Q: What is the target, and where does the binder sit on it?

A: It is a DUF2267 domain-containing protein from Bradyrhizobium. The site spans helices and loops, mixing aromatic residues and prolines with acidic side chains. All structures and binding effects here are computed predictions, not laboratory measurements.

Q: Here is the target sequence: MTGKKPVELLAPHARANPTLESAEAEAMFRKFMSGEFSYDEISNRPDSPAYASAEVLATILPLMIDEWLARDDMENFLIYPMLAAVDPEEEGRNWKAERTQELTKLVDHEAVEKILKLVAAARVDPPIPMDELDRIAAFWNSKLGSRGSPA

And here is the starting binder, a nanobody: EVQLVESGGGLVQPGGSLRLSCAASGRTDNTKYMGWYRQAPGKGRELVAGIIVLGDVTGYADSVKGRFTISRDNAKNTLYLQMNSLRPEDTAVYYCAFLTRGDDDSDPPLRNYWGQGTLVTVSS

Modelled complex:
Amino acid sequence: MTGKKPVELLAPHARANPTLESAEAEAMFRKFMSGEFSYDEISNRPDSPAYASAEVLATILPLMIDEWLARDDMENFLIYPMLAAVDPEEEGRNWKAERTQELTKLVDHEAVEKILKLVAAARVDPPIPMDELDRIAAFWNSKLGSRGSPA
Amino acid sequence: EVQLVESGGGLVQPGGSLRLSCAASGRTDNTKYMGWYRQAPGKGRELVAGIIVLGDVTGYADSVKGRFTISRDNAKNTLYLQMNSLRPEDTAVYYCAFLTRGDDDSDPPLRNYWGQGTLVTVSS
């Protein structure tokens, strides 16, 4: 994996339509991908995960979920972009369907379990409608079943 | 499209109070989160307080907890920040932000709309 394919930092729509916001997100993601993840920094930019490539999400999303759960951080608004990043209903956004599909190929079993733990935790004080949480849970549960991992 | 206009900033002595307002117009029906951020000179932007629209769940940065109160008036489409017991370290440009769910293919699935900011200076 050493340097043969550069990791894309931004989702296709952000690459096609650069803005100040997407440039700031890209700089932050570059730091995170180099090993300098900061939960506090991304919490101050709750729109930034929408700009992230599938590779960035696969790396940072488990870290975001771990921190959110460990802090019992029900008041931290990062929950919205985390749920949006894993919500299959976003397929009406052309780039979203591609990113969601790539994300399912990049995350491992443990990451899928963390996504499901996030959804379960969100049900306590739901930040989005319950039917949307149900949709997310059903989608990611199907990815566990379809993998067929032996014990 | 959402437009946000902040007001209420100004110069105030330490220990004083200010009330910021953020008037929203345009398509606000997909807004999921509303918040106040601040940026001191030479510093990064930081979250001060926010509201998750579903259930009106509020949250605050540790540095302002107990001193600042976020609230909103749905009928007037306005977000407020009551700032009490102000300190020199609260000096910053304060920005209102609405995080909305996008509704067409060219938009990101979550979009942050920002106001132009209002300056708060806490100085004797």
């Amino acid at each position: 994996m050493t340097g043969k394919k550069p990791v894309e930092l931004l989702a296709p729509h952000a690459r096609a339509n650069p803005t100040l916001e997407s440039a700031e997100a890209e700089a932050m993601f570059r730091k995170f991908m180099s090993g300098e993840f900061s939960y506090d920094e991304i919490s101050n930019r709750p729109d930034s995960p929408a700009y992230a490539s599938a590779e960035v999400l696969a790396t940072i999303l488990p870290l975001m979920i771990d921190e959110w759960l460990a802090r019992d951080d029900m008041e931290n608004f990062l929950i919205y972009p985390m749920l949006a990043a894993v919500d299959p209903e976003e397929e009406g956004r052309n780039w979203k369907a591609e990113r969601t599909q790539e994300l399912t190929k990049l995350v491992d079993h443990e990451a899928v379990e963390k996504i499901l733990k996030l959804v379960a935790a969100a049900r306590v004080d739901p930040p989005i409608p319950m039917d949307e949480l149900d949709r997310i849970a059903a989608f990611w549960n199907s990815k566990l079943g379809s993998r067929g991992s032996p014990a | 499209e959402v437009q946000l206009v902040e007001s209420g900033g100004g110069l105030v002595q330490p220990g004083g109070s200010l009330r910021l307002s953020c008037a929203a117009s345009g398509r606000t029906d997909n807004t999921k989160y509303m918040g106040w951020y601040r940026q001191a000179p030479g510093k990064g932007r930081e979250l001060v307080a926010g509201i998750i629209v579903l259930g009106d769940v509020t949250g605050y940065a540790d540095s302002v907890k107990g001193r600042f109160t976020i609230s909103r008036d749905n009928a007037k489409n306005t977000l407020y920040l009551q700032m009490n017991s102000l300190r020199p370290e609260d000096t910053a440009v304060y920005y209102c932000a609405f995080l909305t769910r996008g509704d067409d293919d060219s938009d990101p699935p979550l979009r942050n709309y920002w106001g132009q900011g209002t300056l708060v200076t806490v100085s004797s």

How do they meet?

A: Numbering runs sequentially along each chain, without an antibody scheme. The binder's CDR1 lies against target Phe77 and Tyr80, and CDR2 reaches the target loop from Pro127 to Pro129. CDR3 spreads over target residues including His13, Asp47, Tyr80 and Trp95, while the framework meets target Asn44, Pro46 and Phe77. This design is the first reference, and any variant that beats the reference replaces it.

Q: What does mutating the binder's aspartate 105 to histidine do?

A: The variant is predicted to bind more weakly. Asp105, in CDR3, rests against target Asn94. With a larger, mostly neutral ring there, the binder cannot be placed reliably, so no new contacts are available to explain the loss.

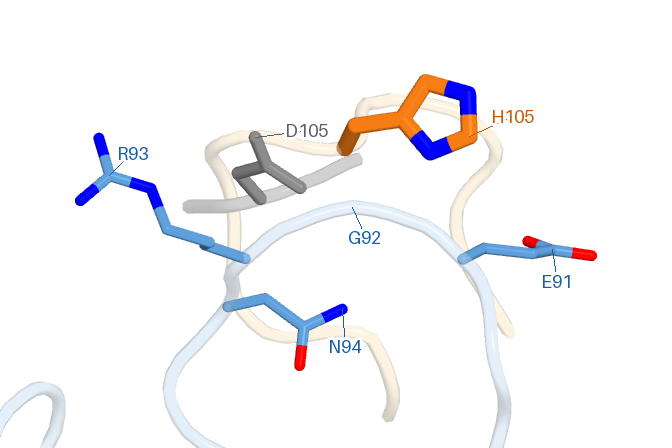
Aspartate 105 to histidine near target Glu91 to Asn94, with the old side chain gray, the new one orange and target residues blue. These views use one predicted model apiece and draw its polar contacts as dashes; the description keeps to bonds found in a majority of the models.

Q: What about glycine 59 to valine with proline 108 to aspartate?

A: The pair underperforms badly in silico. Gly59, in CDR2, only grazes target Glu75, and Pro108, in CDR3, leans on target His13. The variant has no dependable binding position. Valine may crowd the interface, or losing proline may loosen the loop, but the effects cannot be separated.

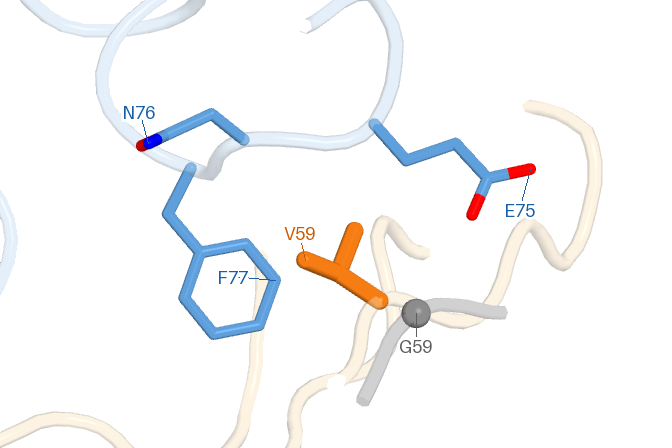
Glycine 59 to valine beside target Glu75, Asn76 and Phe77.

Q: And aspartate 105 to glutamate?

A: Predicted binding is about the same, so the reference stands. Glutamate keeps the charge but trades the contact with target Asn94 for a light brush along target Gly92 to Trp95. Binder Asp104 gains a backbone hydrogen bond to target Arg93, which may compensate.

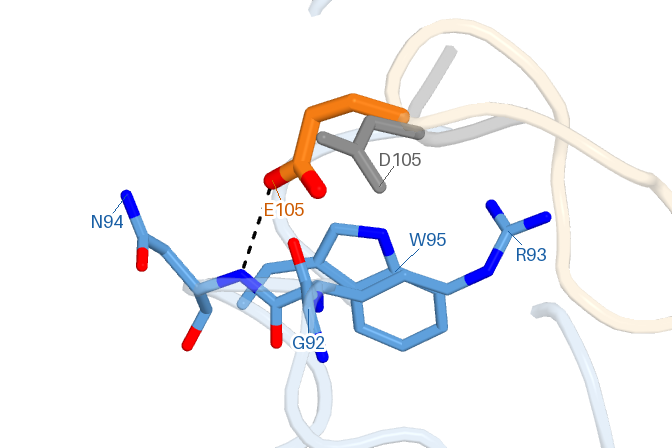
Aspartate 105 to glutamate with target Gly92, Arg93, Asn94 and Trp95.

Q: How does glycine 50 to tyrosine fare alongside proline 108 to arginine?

A: This variant is predicted to bind far more weakly. Gly50, in CDR2, sits just within reach of target Phe77, where a tyrosine ring may not fit. Arginine also replaces the rigid proline lying against target His13. The resulting complex is too uncertain to interpret, and either mutation could be responsible.

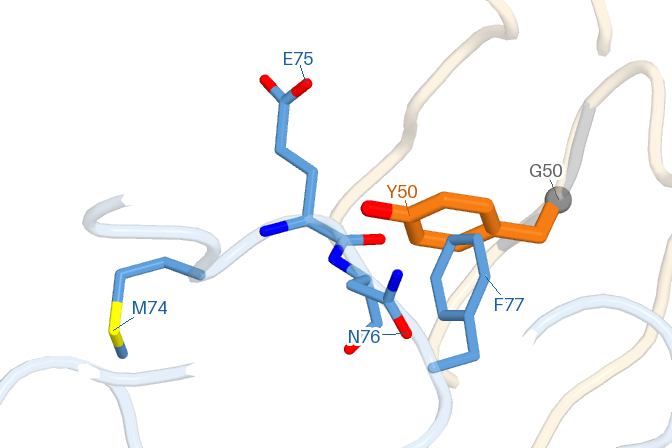
Glycine 50 to tyrosine, with the variant overlaid on the earlier design's pose, near target Met74 to Phe77.

Q: What happens with glycine 59 to leucine alone?

A: It underperforms by a wide margin in silico. Where glycine skims target Glu75, leucine leaves no convincing arrangement of the two proteins. A mutation here is therefore enough to do harm, plausibly by forcing a bulky, nonpolar group into a small space beside a charged residue.

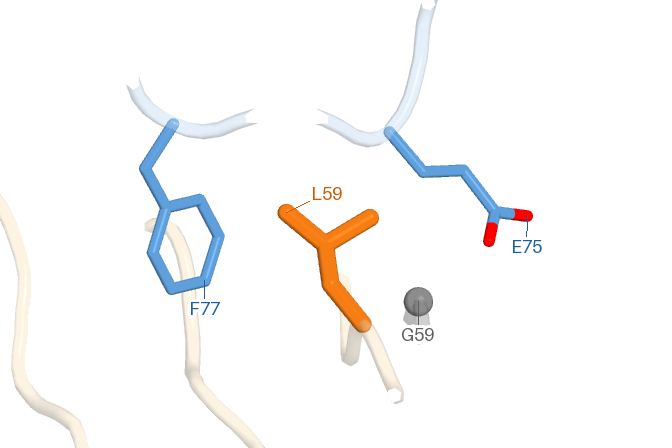
Glycine 59 to leucine next to target Glu75 and Phe77.

Q: And glycine 59 to asparagine?

A: It is predicted to bind more weakly, though the drop is smaller than with leucine. An amide should be a more compatible neighbour for target Glu75, yet the binder's placement is again uncertain. That suggests limited room, or a backbone that prefers glycine.

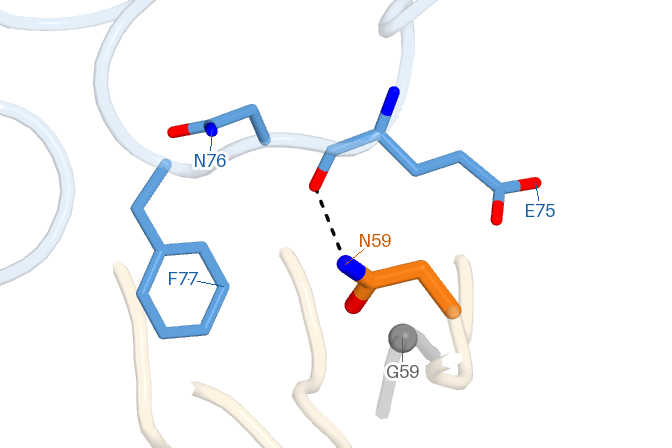
Glycine 59 to asparagine near target Glu75, Asn76 and Phe77.

Q: What does asparagine 112 to leucine do?

A: The variant is predicted to bind far more tightly and becomes the reference. In CDR3, Asn112 lies against target Asp47. Leu112 keeps that contact and extends to target Pro46. Proline's ring offers a nonpolar surface, and leucine can probably cover it without the cost of stripping water from an amide.

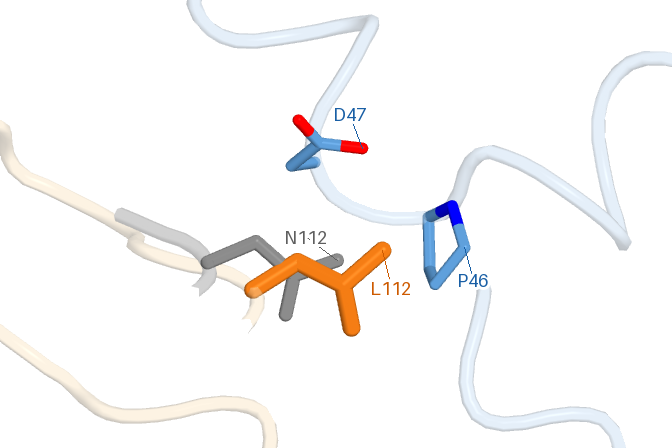
Asparagine 112 to leucine with target Pro46 and Asp47.

Q: With Leu112 in place, what about aspartate 105 to proline?

A: It performs about the same in silico and is not kept. In this reference, Asp105 only skims target Gly92 and Arg93, and proline is similarly marginal against target Trp95. There seems to be little interaction to lose or gain.

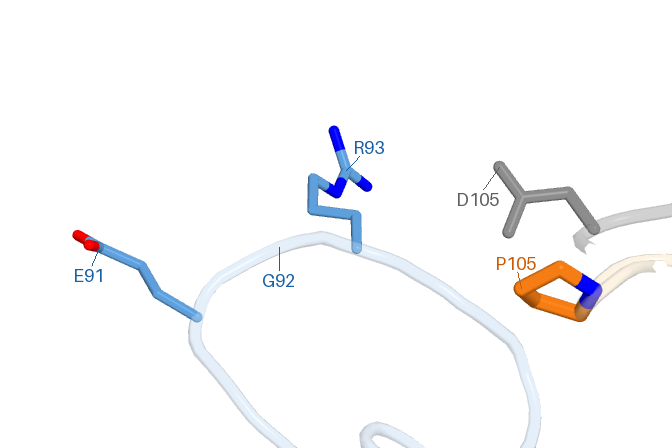
Aspartate 105 to proline near target Glu91, Gly92 and Arg93.

Q: How about tyrosine 33 to alanine?

A: It outperforms the reference in silico, so Ala33 is carried forward with Leu112. This CDR1 position contacts target Phe77 with either side chain. After the mutation, binder Leu99 and Leu112 also reach that ring, while binder Tyr37 loses its contact with target Asn44. A reasonable inference is that removing the bulky tyrosine lets the leucines close around target Phe77.

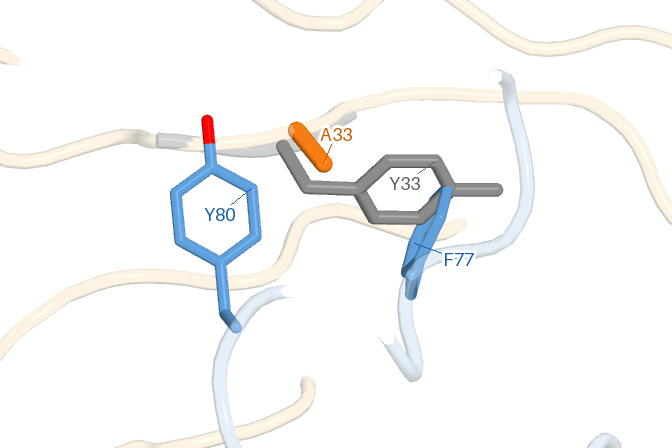
Tyrosine 33 to alanine beside target Phe77 and Tyr80.

Q: And glycine 35 to aspartate?

A: The variant is predicted to bind much more weakly. Gly35, also in CDR1, lies at the edge of target Phe77, and aspartate leaves no trustworthy model of the complex. A carboxylate probably brings both unwanted bulk and a poorly hydrated charge into the nonpolar surroundings of that ring.

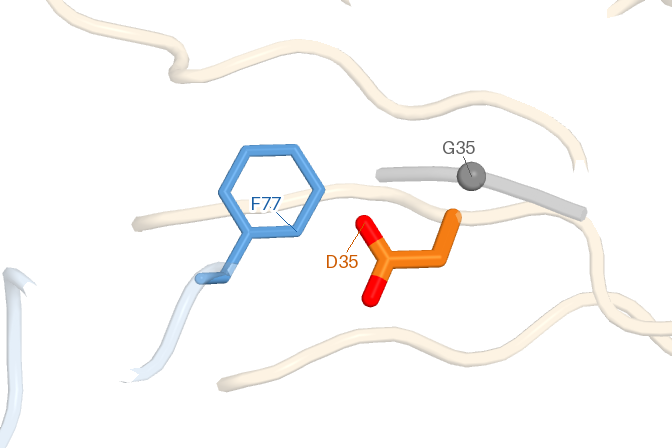
Glycine 35 to aspartate next to target Phe77.

Q: What comes of isoleucine 52 to glutamine with aspartate 107 to glycine?

A: Together they are predicted to give tighter binding, and both join the reference. In CDR2, Ile52 rests on target Glu75 and Pro127. Gln52 keeps the proline contact and hydrogen bonds to the backbone of target Met74, which an isoleucine side chain cannot do.

In CDR3, Asp107 has no consistent partner, whereas Gly107 lightly touches target His13 and Trp95. Binder Pro109 gains contact with target Lys96, although binder Tyr37 loses a hydrogen bond to the backbone of target Ser43. The new amide may help, as may a more pliable CDR3, but neither mutation is seen alone.

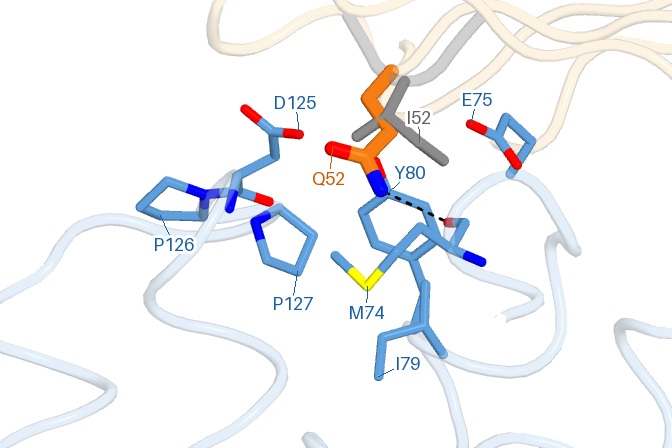
Isoleucine 52 to glutamine among target Met74, Glu75, Ile79, Tyr80 and Asp125 to Pro127.

Q: What about glycine 59 to alanine with leucine 112 to glutamine?

A: This variant underperforms in silico. Ala59 makes fuller contact with target Glu75 than glycine does. Gln112 stays against target Pro46 and Asp47 and adds a backbone hydrogen bond to the latter, but lacks leucine's contact with target Phe77. Binder Tyr37 leaves that ring too, and binder Gln52 shifts its hydrogen bonding from target Met74 to the backbone of target Asp125 and Pro126. The new polar contacts may not repay the lost nonpolar ones, though either mutation could contribute.

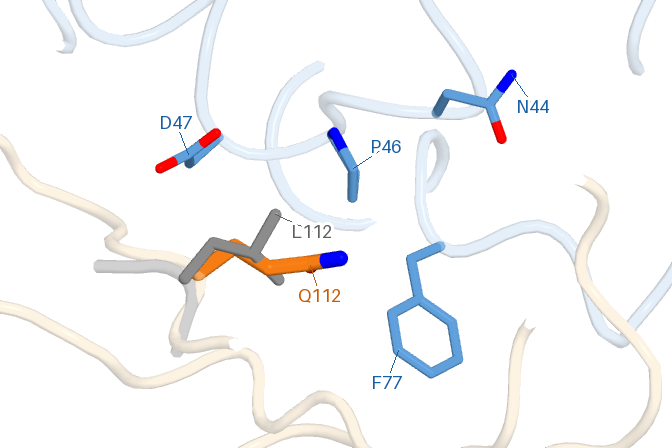
Leucine 112 to glutamine with target Asn44, Pro46, Asp47 and Phe77.

Q: And if leucine 112 to glutamine is paired with glycine 50 to proline?

A: That variant is predicted to bind more weakly than the reference. Gly50 only brushes target Glu75, while Pro50 sits against target Phe77. Gln112 retains leucine's partners, target Pro46, Asp47 and Phe77, and binder Gln52 makes the same switch of backbone partners as before. The contacts alone do not clearly explain the decline. Glutamine may suit this patch less well than leucine, which would fit both pairings, but proline could also distort CDR2.

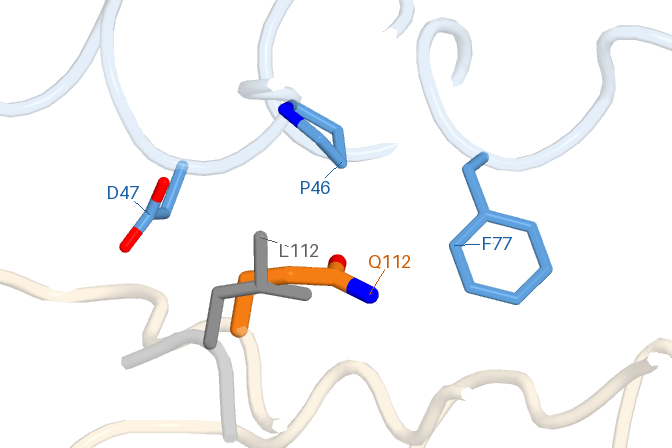
Leucine 112 to glutamine beside target Pro46, Asp47 and Phe77.

Q: What does aspartate 105 to tyrosine do?

A: Predicted binding is essentially unchanged, and aspartate stays. In the current reference, Asp105 makes a backbone hydrogen bond with target Trp95, whereas tyrosine lies against target Gly92. One modest interaction seems to replace another.

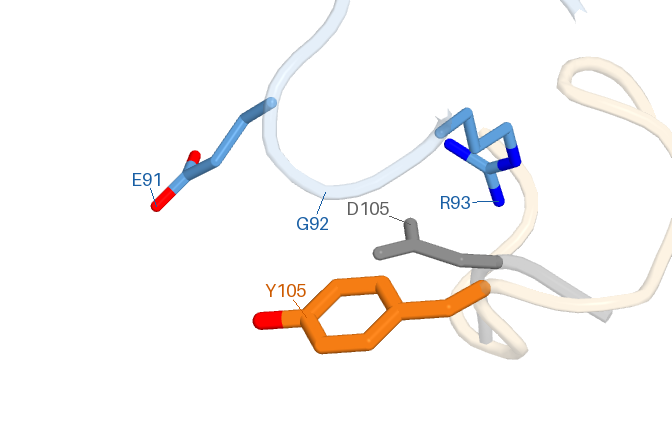
Aspartate 105 to tyrosine near target Glu91, Gly92 and Arg93.

Q: And serine 106 to aspartate?

A: It is roughly level with the reference in silico and is not adopted. Ser106, in CDR3, grazes target His13, and aspartate adds only a glancing contact with target Trp95. The position is probably exposed enough for the charge to remain in water.

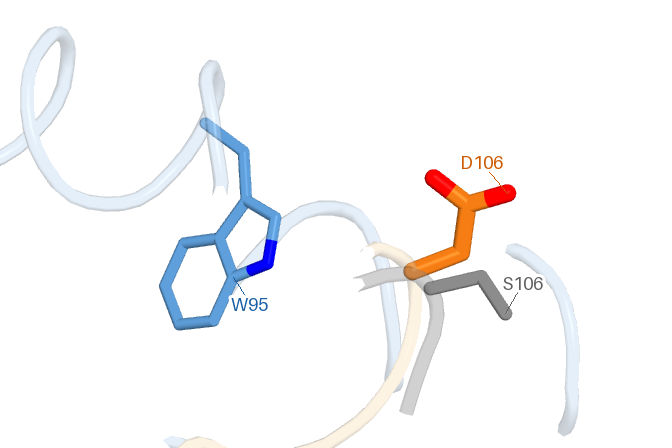
Serine 106 to aspartate near target Trp95.

Q: Which design is best overall?

A: It is the one combining tyrosine 33 to alanine, isoleucine 52 to glutamine, aspartate 107 to glycine and asparagine 112 to leucine. It is predicted to bind far more tightly than the start, with a confidently modelled interface.

Its sequence is: EVQLVESGGGLVQPGGSLRLSCAASGRTDNTKAMGWYRQAPGKGRELVAGIQVLGDVTGYADSVKGRFTISRDNAKNTLYLQMNSLRPEDTAVYYCAFLTRGDDDSGPPLRLYWGQGTLVTVSS

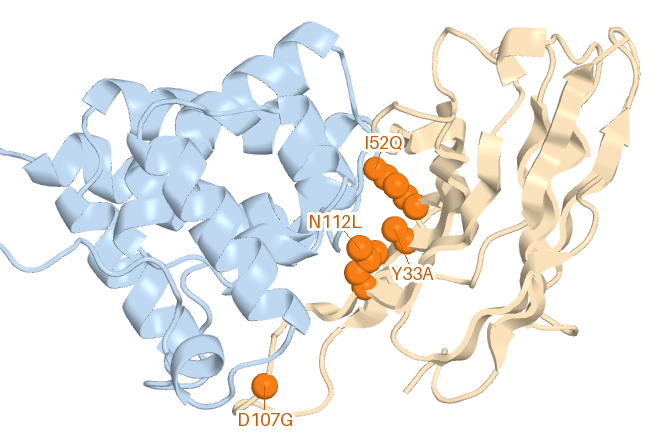
The whole final complex, with the target pale blue, the binder pale orange and side chains that differ from the start as orange spheres.

Q: What does this target want from a binder?

A: The predictions favor a close, largely nonpolar fit around target Pro46, Phe77 and Tyr80. The clearest preferences on the binder are leucine at 112 and a small alanine at 33, which appears to let Leu99 and Leu112 reach target Phe77. Binder Lys32 and Leu110 cover target Tyr80, binder Leu54 meets target Pro127 to Pro129, and binder Pro108 and Pro109 lie against target His13 and Trp95 respectively, though none of these is varied alone. The predictions also favor the binder pairing of Gln52, which can hydrogen bond to the target's backbone, with Gly107.

They disfavor aspartate at binder position 35 and larger replacements for Gly59. Replacing Gly50 or Pro108, or putting glutamine at 112, also looks unfavorable, although that evidence comes only from paired mutations. Binder positions 105 and 106 offer no predicted gain: they tolerate most of the side chains tried, with histidine at 105 the one to avoid.